Binder design against a sulfatase-like hydrolase/transferase

The target is a sulfatase-like hydrolase/transferase from Enterobacteriaceae.

Target sequence: HQEGVLDIIQRAGINVLWNDNDGGCKGACDRVPHQNVTALNLPGQCINGECYDEVLFHGLEEYINNLQGDGVIVLHTIGSHGPTYYNRYPPQFRKFTPTCDTNEIQTCSKEQLVNTYDNTLVYVDYIVDKAINLLKEHQEKFNTSLVY

Starting minibinder: QLVLDKDSLLLLISLAKKVKVENDPDKPGSLKITLEDKKGKKKEFSVSLKGIKGYYVYNFINGKETKEYFEVN

Predicted starting complex, target first:
């Protein structure tokens, strides 16, 4: 009988969706609609089973357009998780160089580590901005909110 | 309770008139969720956040855009 916040929201008749890019929801989404976006195998979005967070937005525009009633969407990003920090962002977000391009981070200089982590933050900012723009596109139909 | 990881981000998106998510003014660092159940009754509850220093609430309500930062603790 352990109900989480998403279960309560769903029981009230509000649609819930959890899109996951970070190994699961630790039980928080077990009884609501959810998916692991790495399983979509989108071309050019994944390296060695790790995907860029932009994959979380796949299909969301159509989901929102077809939404019957109100909705709550959770995007569980991989964000700035290591040790493969260099896989968190695509090449156009490699703004600070030199970078640490190996999972053996102890072989990298402090400069390389800081730059690589800062590049992950640039990409996270882009992901947040993408979420904001998604909400702007639907503000005529919905009052929209983002908590991050 | 939602647990947030500083290196990993949860984006909680609300597209609704029957649910509202905002900072809880009576419990600093908590979210207040207001919802209308299937019987039309409005309910409020507070959701405690853990593992983060703070969070942003970004709203588009009646064409007005607001963004506010709230500290947890």
């Amino acid at each position: 009988h352990q109900e989480g916040v998403l279960d309560i929201i769903q029981r009230a008749g509000i649609n819930v969706l959890w899109n996951d890019n970070d190994g699961g929801c630790k039980g928080a989404c077990d009884r609501v609609p959810h998916q692991n976006v790495t399983a979509l195998n989108l071309p050019g979005q994944c390296i060695n089973g790790e995907c860029y967070d932009e994959v979380l937005f796949h299909g969301l525009e159509e989901y929102i357009n077809n939404l019957q009633g109100d909705g709550v969407i959770v995007l569980h990003t991989i964000g700035s998780h290591g040790p493969t920090y260099y896989n968190r962002y695509p090449p156009q977000f490699r703004k600070f160089t030199p970078t640490c391009d190996t999972n053996e981070i102890q072989t990298c200089s402090k400069e390389q580590l800081v730059n690589t982590y800062d590049n992950t933050l640039v990409y996270v900012d882009y992901i947040v901005d993408k979420a904001i723009n998604l909400l702007k596109e639907h503000q005529e139909k919905f009052n929209t909110s983002l908590v991050y | 309770q939602l647990v947030l990881d500083k290196d990993s981000l949860l984006l909680l998106i609300s597209l609704a008139k029957k649910v509202k998510v905002e900072n809880d003014p009576d419990k600093p660092g908590s979210l207040k969720i207001t919802l209308e159940d299937k019987k039309g009754k409005k309910k409020e509850f507070s959701v405690s956040l853990k593992g983060i220093k703070g969070y942003y609430v970004y709203n588009f309500i009646n064409g007005k855009e607001t963004k506010e930062y709230f500290e947890v603790n």

All structures and binding effects described here are predictions, not measurements.

Round 1 replaces I33->T in the binder's fourth strand. The computed result is weaker binding. I33 only grazes target V5, and the variant cannot be placed reliably. So marginal a contact explains little, though a polar threonine may disturb the binder's own packing. The starting design remains the parent, the design on which each round builds.

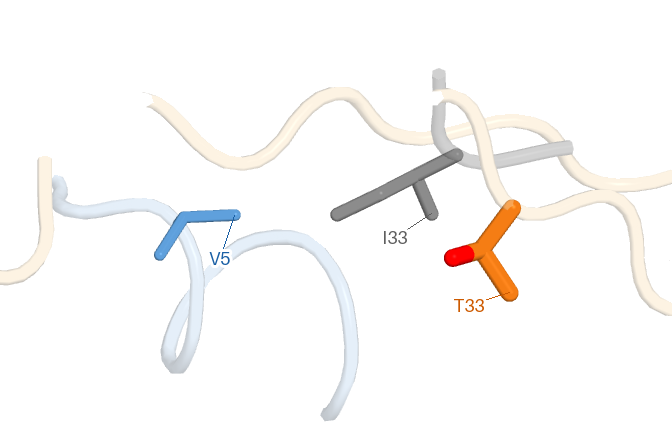
I33->T beside target V5, with the old side chain gray, the new one orange and target residues blue. Each close-up shows one of several predicted models, with close polar atoms joined by dashes; only those that persist from model to model count as bonds in the text.

Round 2 combines I13->L and Y58->F. Modelled with the target, this variant seems a far weaker binder. In the parent, I13 in the second strand lies against target I73, L75 and L135, while Y58 in the sixth rests on target I132. Both replacements are conservative, yet no dependable pose emerges, and neither can be singled out. Both are dropped.

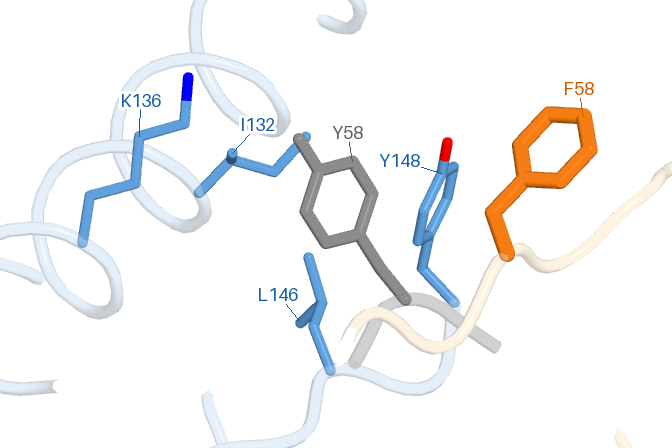
Y58->F, laid onto the parent's pose, near target I132, K136, L146 and Y148.

In round 3, S8->L, I13->A, Y56->W and Y58->F appear to impair binding severely. Leucine cannot make the hydrogen bond from S8 to target D22, alanine offers less hydrophobic surface, and tryptophan adds bulk where Y56 meets target Y148. Any of these might matter, but the pose is too uncertain to tell. The parent stays.

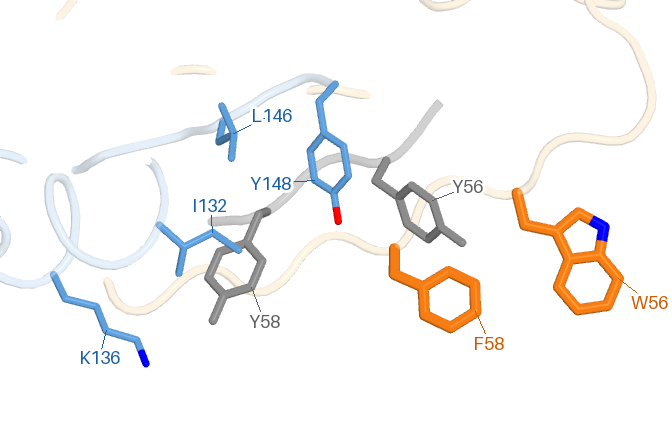
Y58->F and Y56->W, laid onto the parent's pose, near target I132 and Y148.

Round 4 tries F45->I, Y55->V, Y58->I and G63->H. The prediction is that binding is sharply down. The binder gives up aromatic rings, including that of F45 against helical target residues V5 and I8; Y55 and G63 hardly reach the target. Lost packing is plausible, but without a trustworthy pose it is a guess. None is kept.

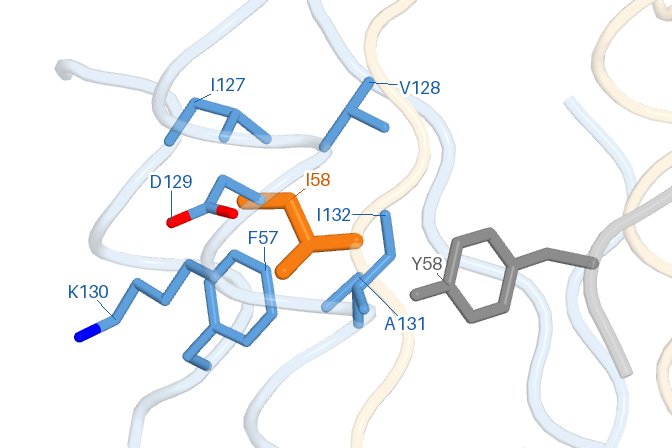
Y58->I, laid onto the parent's pose, near target V128, A131 and I132.

Round 5 makes N59->Q in the sixth strand. The calculation gives tighter binding. Asparagine already hydrogen-bonds to target S145; glutamine keeps that bond and also packs against the serine. Its extra methylene probably supplies useful reach without sacrificing the amide. This variant becomes the parent.

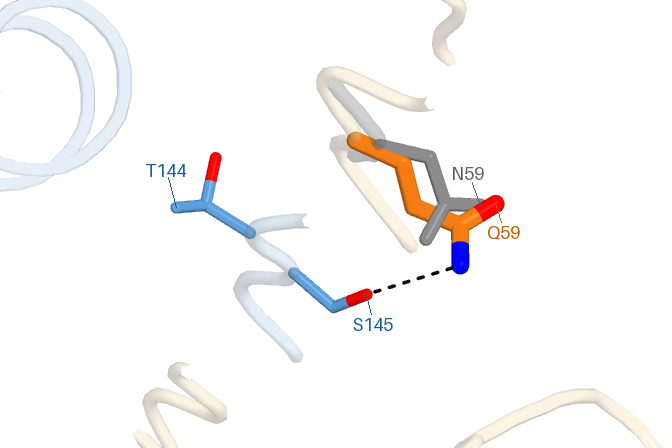
N59->Q beside target T144 and S145.

Round 6 brings L2->D, L10->A, A16->L and N62->L. The modelled variant seems a much weaker binder. In the parent, L2 covers target V5 and L10 meets target W18 and V74, while the loop backbone at A16 and N62 bonds to target N143. Removing those leucines could cost hydrophobic contact, although no clear pose is available to check. The parent is retained.

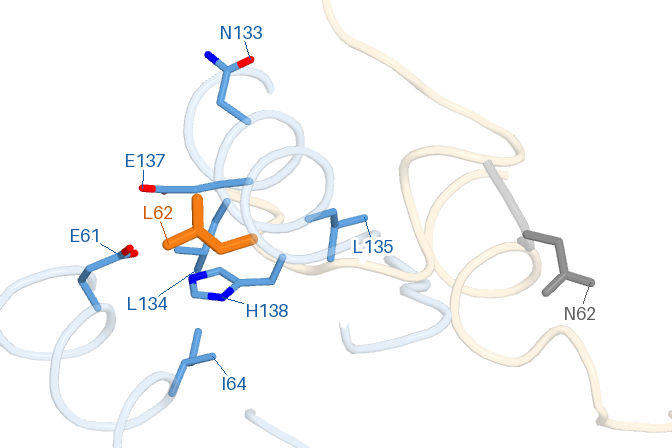
N62->L, laid onto the parent's pose, near target L134, L135 and H138.

In round 7, L9->E, L11->H, L12->M and A16->V appear to impair binding. Their backbone hydrogen bonds survive, but binder E9 loses contact with target Y148, and H11 with target L75 and L146. Binder M12 and V16 add contact with target V147 and I14, respectively. Polar groups on a hydrophobic strand face are the likeliest cost. The set is discarded.

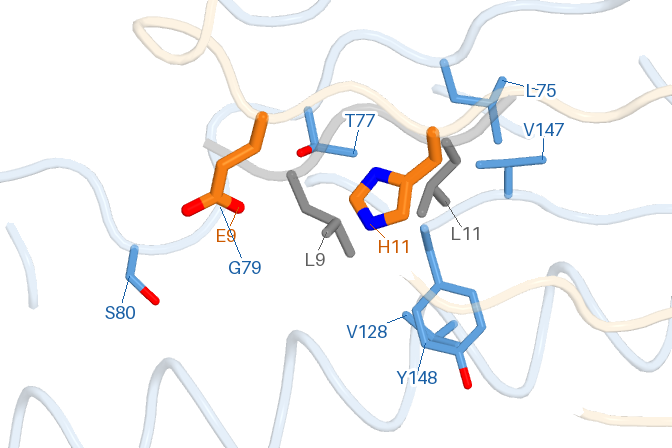
L11->H and L9->E near target L75, T77 and Y148.

Round 8 pairs L2->F with Y58->N. Predicted binding is essentially flat. Binder F2 reaches beyond target V5 to W18 and V74. Binder N58 keeps both the contact with target I132 and the backbone bond to target L146. Unless the effects cancel, position 58 seems not to need a ring. The parent is unchanged.

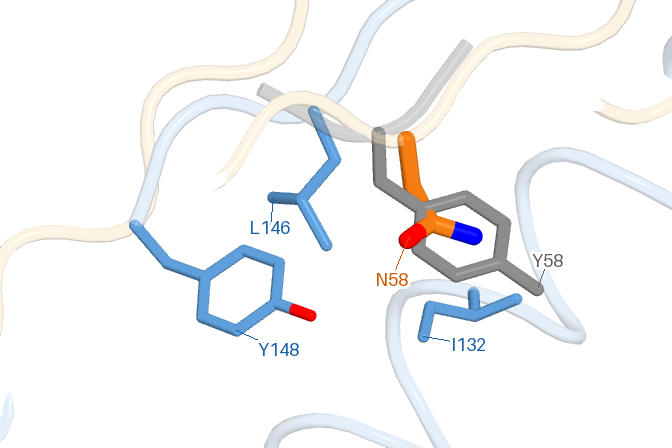
Y58->N near target I132, L146 and Y148.

Round 9 introduces D7->S, V19->Y, L35->I and I61->K. Computed binding is weaker. Binder S7 loses the aspartate's hydrogen bond to target Y117, I35 trades target I9 for A12, and K61 still meets target N143. Binder Y19 gains contact with target D70, G71 and V72. The losses may outweigh that gain, but the cause is unresolved. Nothing carries forward.

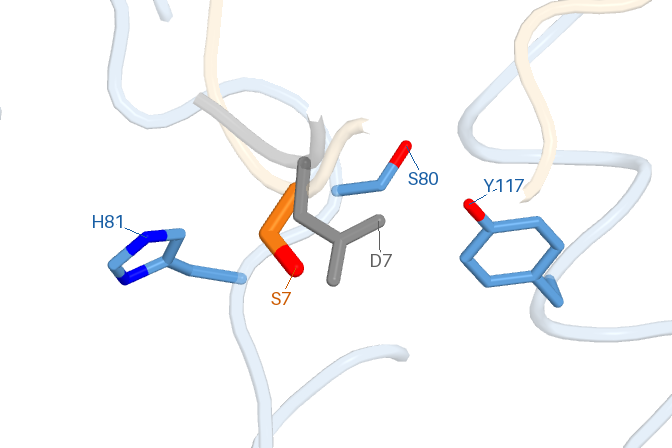
D7->S near target S80, H81 and Y117.

Round 10 tests L12->A, L35->F, V47->A and Y55->R. In the model, this variant seems a far weaker binder. These positions make hydrophobic contacts in the parent: L12 with target V72, L35 with target I9 and I14, V47 with target V5, and Y55 with target V147. Shrinking, enlarging and charging them together may spoil the fit, though the variant's placement is uncertain. The parent stands.

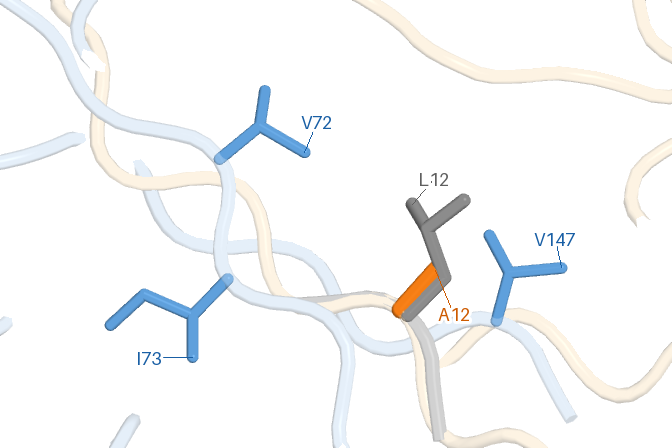
L12->A near target V72, I73 and V147.

In round 11, L15->N and Y58->E appear to improve binding greatly. The binder shifts on the target. Its loop residue N15 leaves target I64 and T144, stays against F142, and bonds through its backbone to target D70. Binder E58 keeps its contacts with target I132 and L146 and adds a hydrogen bond to target Y148. The backbone of binder D7 moves from target S80 to T77, suggesting that the second strand has slid along its partner. The benefit may come from this new alignment as a whole. The variant becomes the parent.

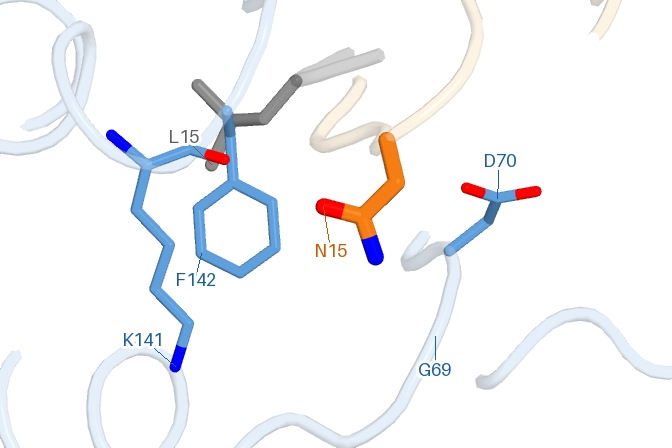
L15->N near target D70 and F142, with the old binder laid onto the new pose.

Round 12 combines Q1->G, D7->N, V21->I and I52->R. The predicted call is that binding is up. Binder D7 sits close to the like charge of target D22, whereas neutral N7 hydrogen-bonds to it. Binder G1, I21 and R52 only brush the target. Relief of repulsion is a tempting explanation, but a combined change cannot establish it. All four enter the new parent.

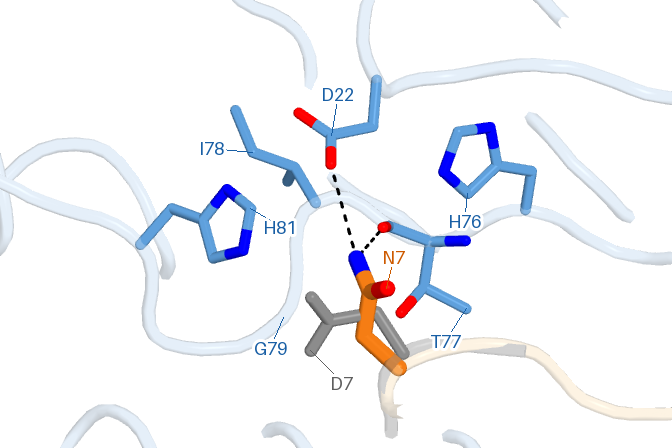
D7->N near target D22, T77 and H81.

Round 13 makes the reversal N7->D. Computed binding is about unaltered. Aspartate loses the hydrogen bond to target D22 and some bonding to target T77, but gains a bond to target H81. The exchange seems even, so position 7 alone probably does not explain the previous gain. The parent keeps N7.

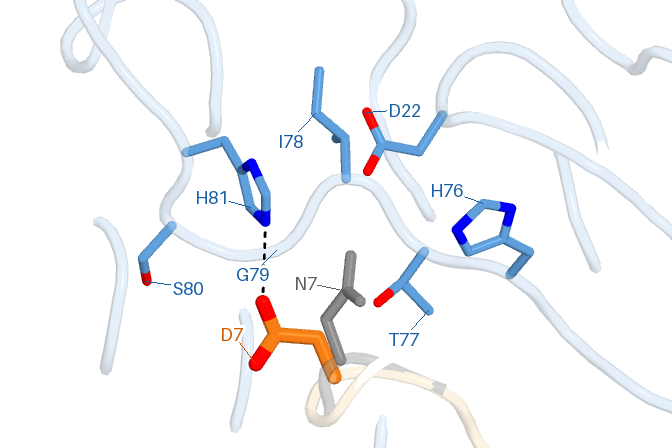
N7->D near target D22, T77 and H81.

Round 14 replaces L11->Y. The modelled variant seems a weaker binder. In the shifted pose, L11 pairs its backbone with target I73 and nestles among target L75, L135 and L146. Tyrosine also reaches target A131 and L134 and hydrogen-bonds to the A131 backbone, but binder I13 loses its packing against target I73 and L135. The ring probably crowds its neighbour, so added contacts need not mean a better fit. L11 stays.

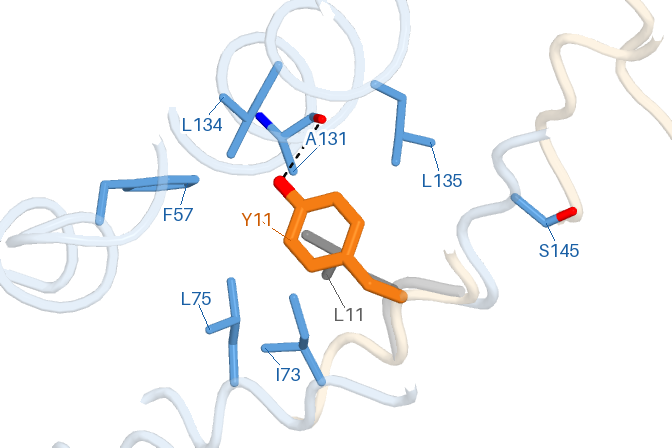
L11->Y among target I73, L75, A131, L134 and L135.

In round 15, N15->L appears to have little effect on binding. Leucine keeps the backbone bond to target D70 and the contact with F142, adding target G69 and K141. This loop position seems tolerant, which points toward Y58->E as the more likely source of the gain in round 11. The parent keeps N15.

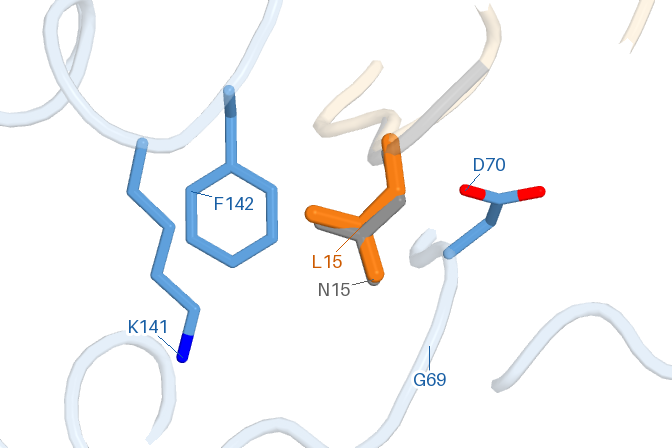
N15->L near target G69, D70, K141 and F142.

Round 16 tries L4->P in the first strand. Binding is predicted to stay flat. Proline, like leucine, lies against target W18 and V74, while nearby binder L2 exchanges packing on target V5 and L6 for a backbone bond to V5. Proline often disrupts strands, but this terminal stretch seems able to adjust. The parent retains L4.

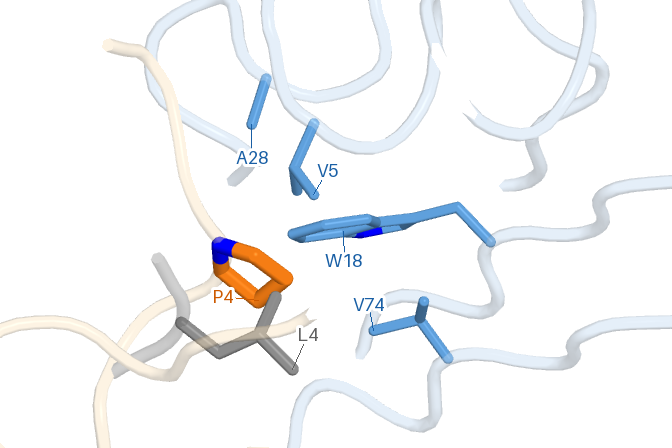
L4->P near target V5, W18 and V74.

Round 17 pairs L12->H with I61->T. The computation gives weaker binding. Binder H12 keeps its backbone bond to target S145 but loses the side-chain packing there, while T61 adds a hydrogen bond to target N143. Binder L35 and K43 also lose contacts. The new bond may not repay the lost packing, though the two replacements cannot be separated. Both are dropped.

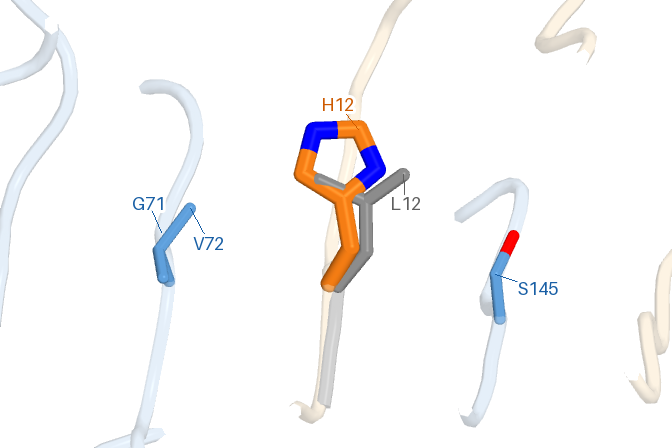
L12->H near target G71, V72 and S145.

Round 18 makes L11->F and L12->F. Modelled in the complex, this variant seems a weaker binder. Binder F11 adds contact with target I73 and A131, and F12 with target V72 and V147, but binder L10 loses its packing on those same valines. The rings may again displace a well-seated neighbour. The parent is kept.

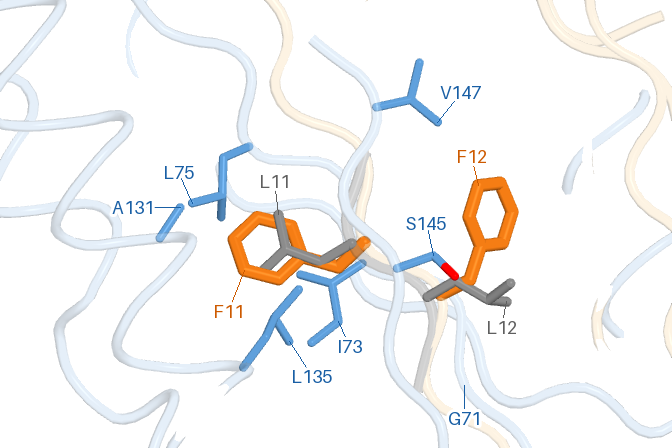
L11->F and L12->F near target I73, L75, A131, S145 and V147.

The best design overall comes from round 12 and carries Q1->G, D7->N, L15->N, V21->I, I52->R, Y58->E and N59->Q. Its modelled interface is confident, and it is predicted to bind far better than the starting design.

Final minibinder: GLVLDKNSLLLLISNAKKVKIENDPDKPGSLKITLEDKKGKKKEFSVSLKGRKGYYVEQFINGKETKEYFEVN

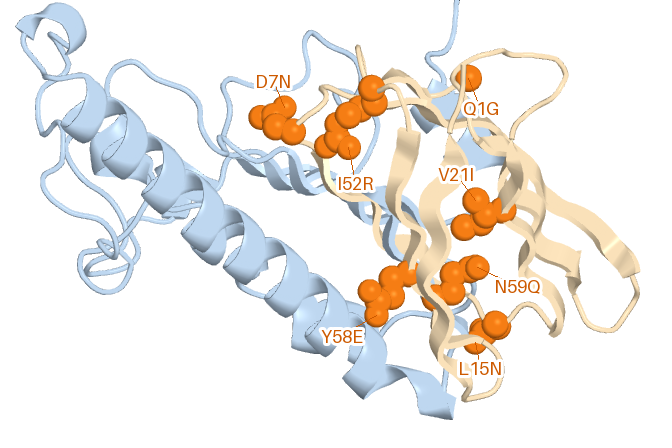
The final complex, with the target pale blue, the binder pale orange and side chains that differ from the start as orange spheres.

The predictions favor a binder that completes the target's sheet. Binder positions 9 to 14 pair by backbone hydrogen bonds with target G71 to L75 on one side and N143 to V147 on the other, while Y56, E58 and F60 pair with target Y148, L146 and T144. Aliphatic side chains suit binder positions 9 to 13, especially L11 and I13 in the hydrophobic patch around target I73, L75 and L135. Binder F45 covers target I9, I14 and V72, and F60 lies along the target helix bearing I132 and L135.

Polar residues are favored around this core: glutamine at binder position 59 against target S145, and probably glutamate at 58. Binder positions 4, 7 and 15 tolerate the alternatives tried singly. The models argue for avoiding tyrosine at 11 and threonine at 33 and, less certainly, other rings or charged groups in the middle of the second strand, even when they add contacts.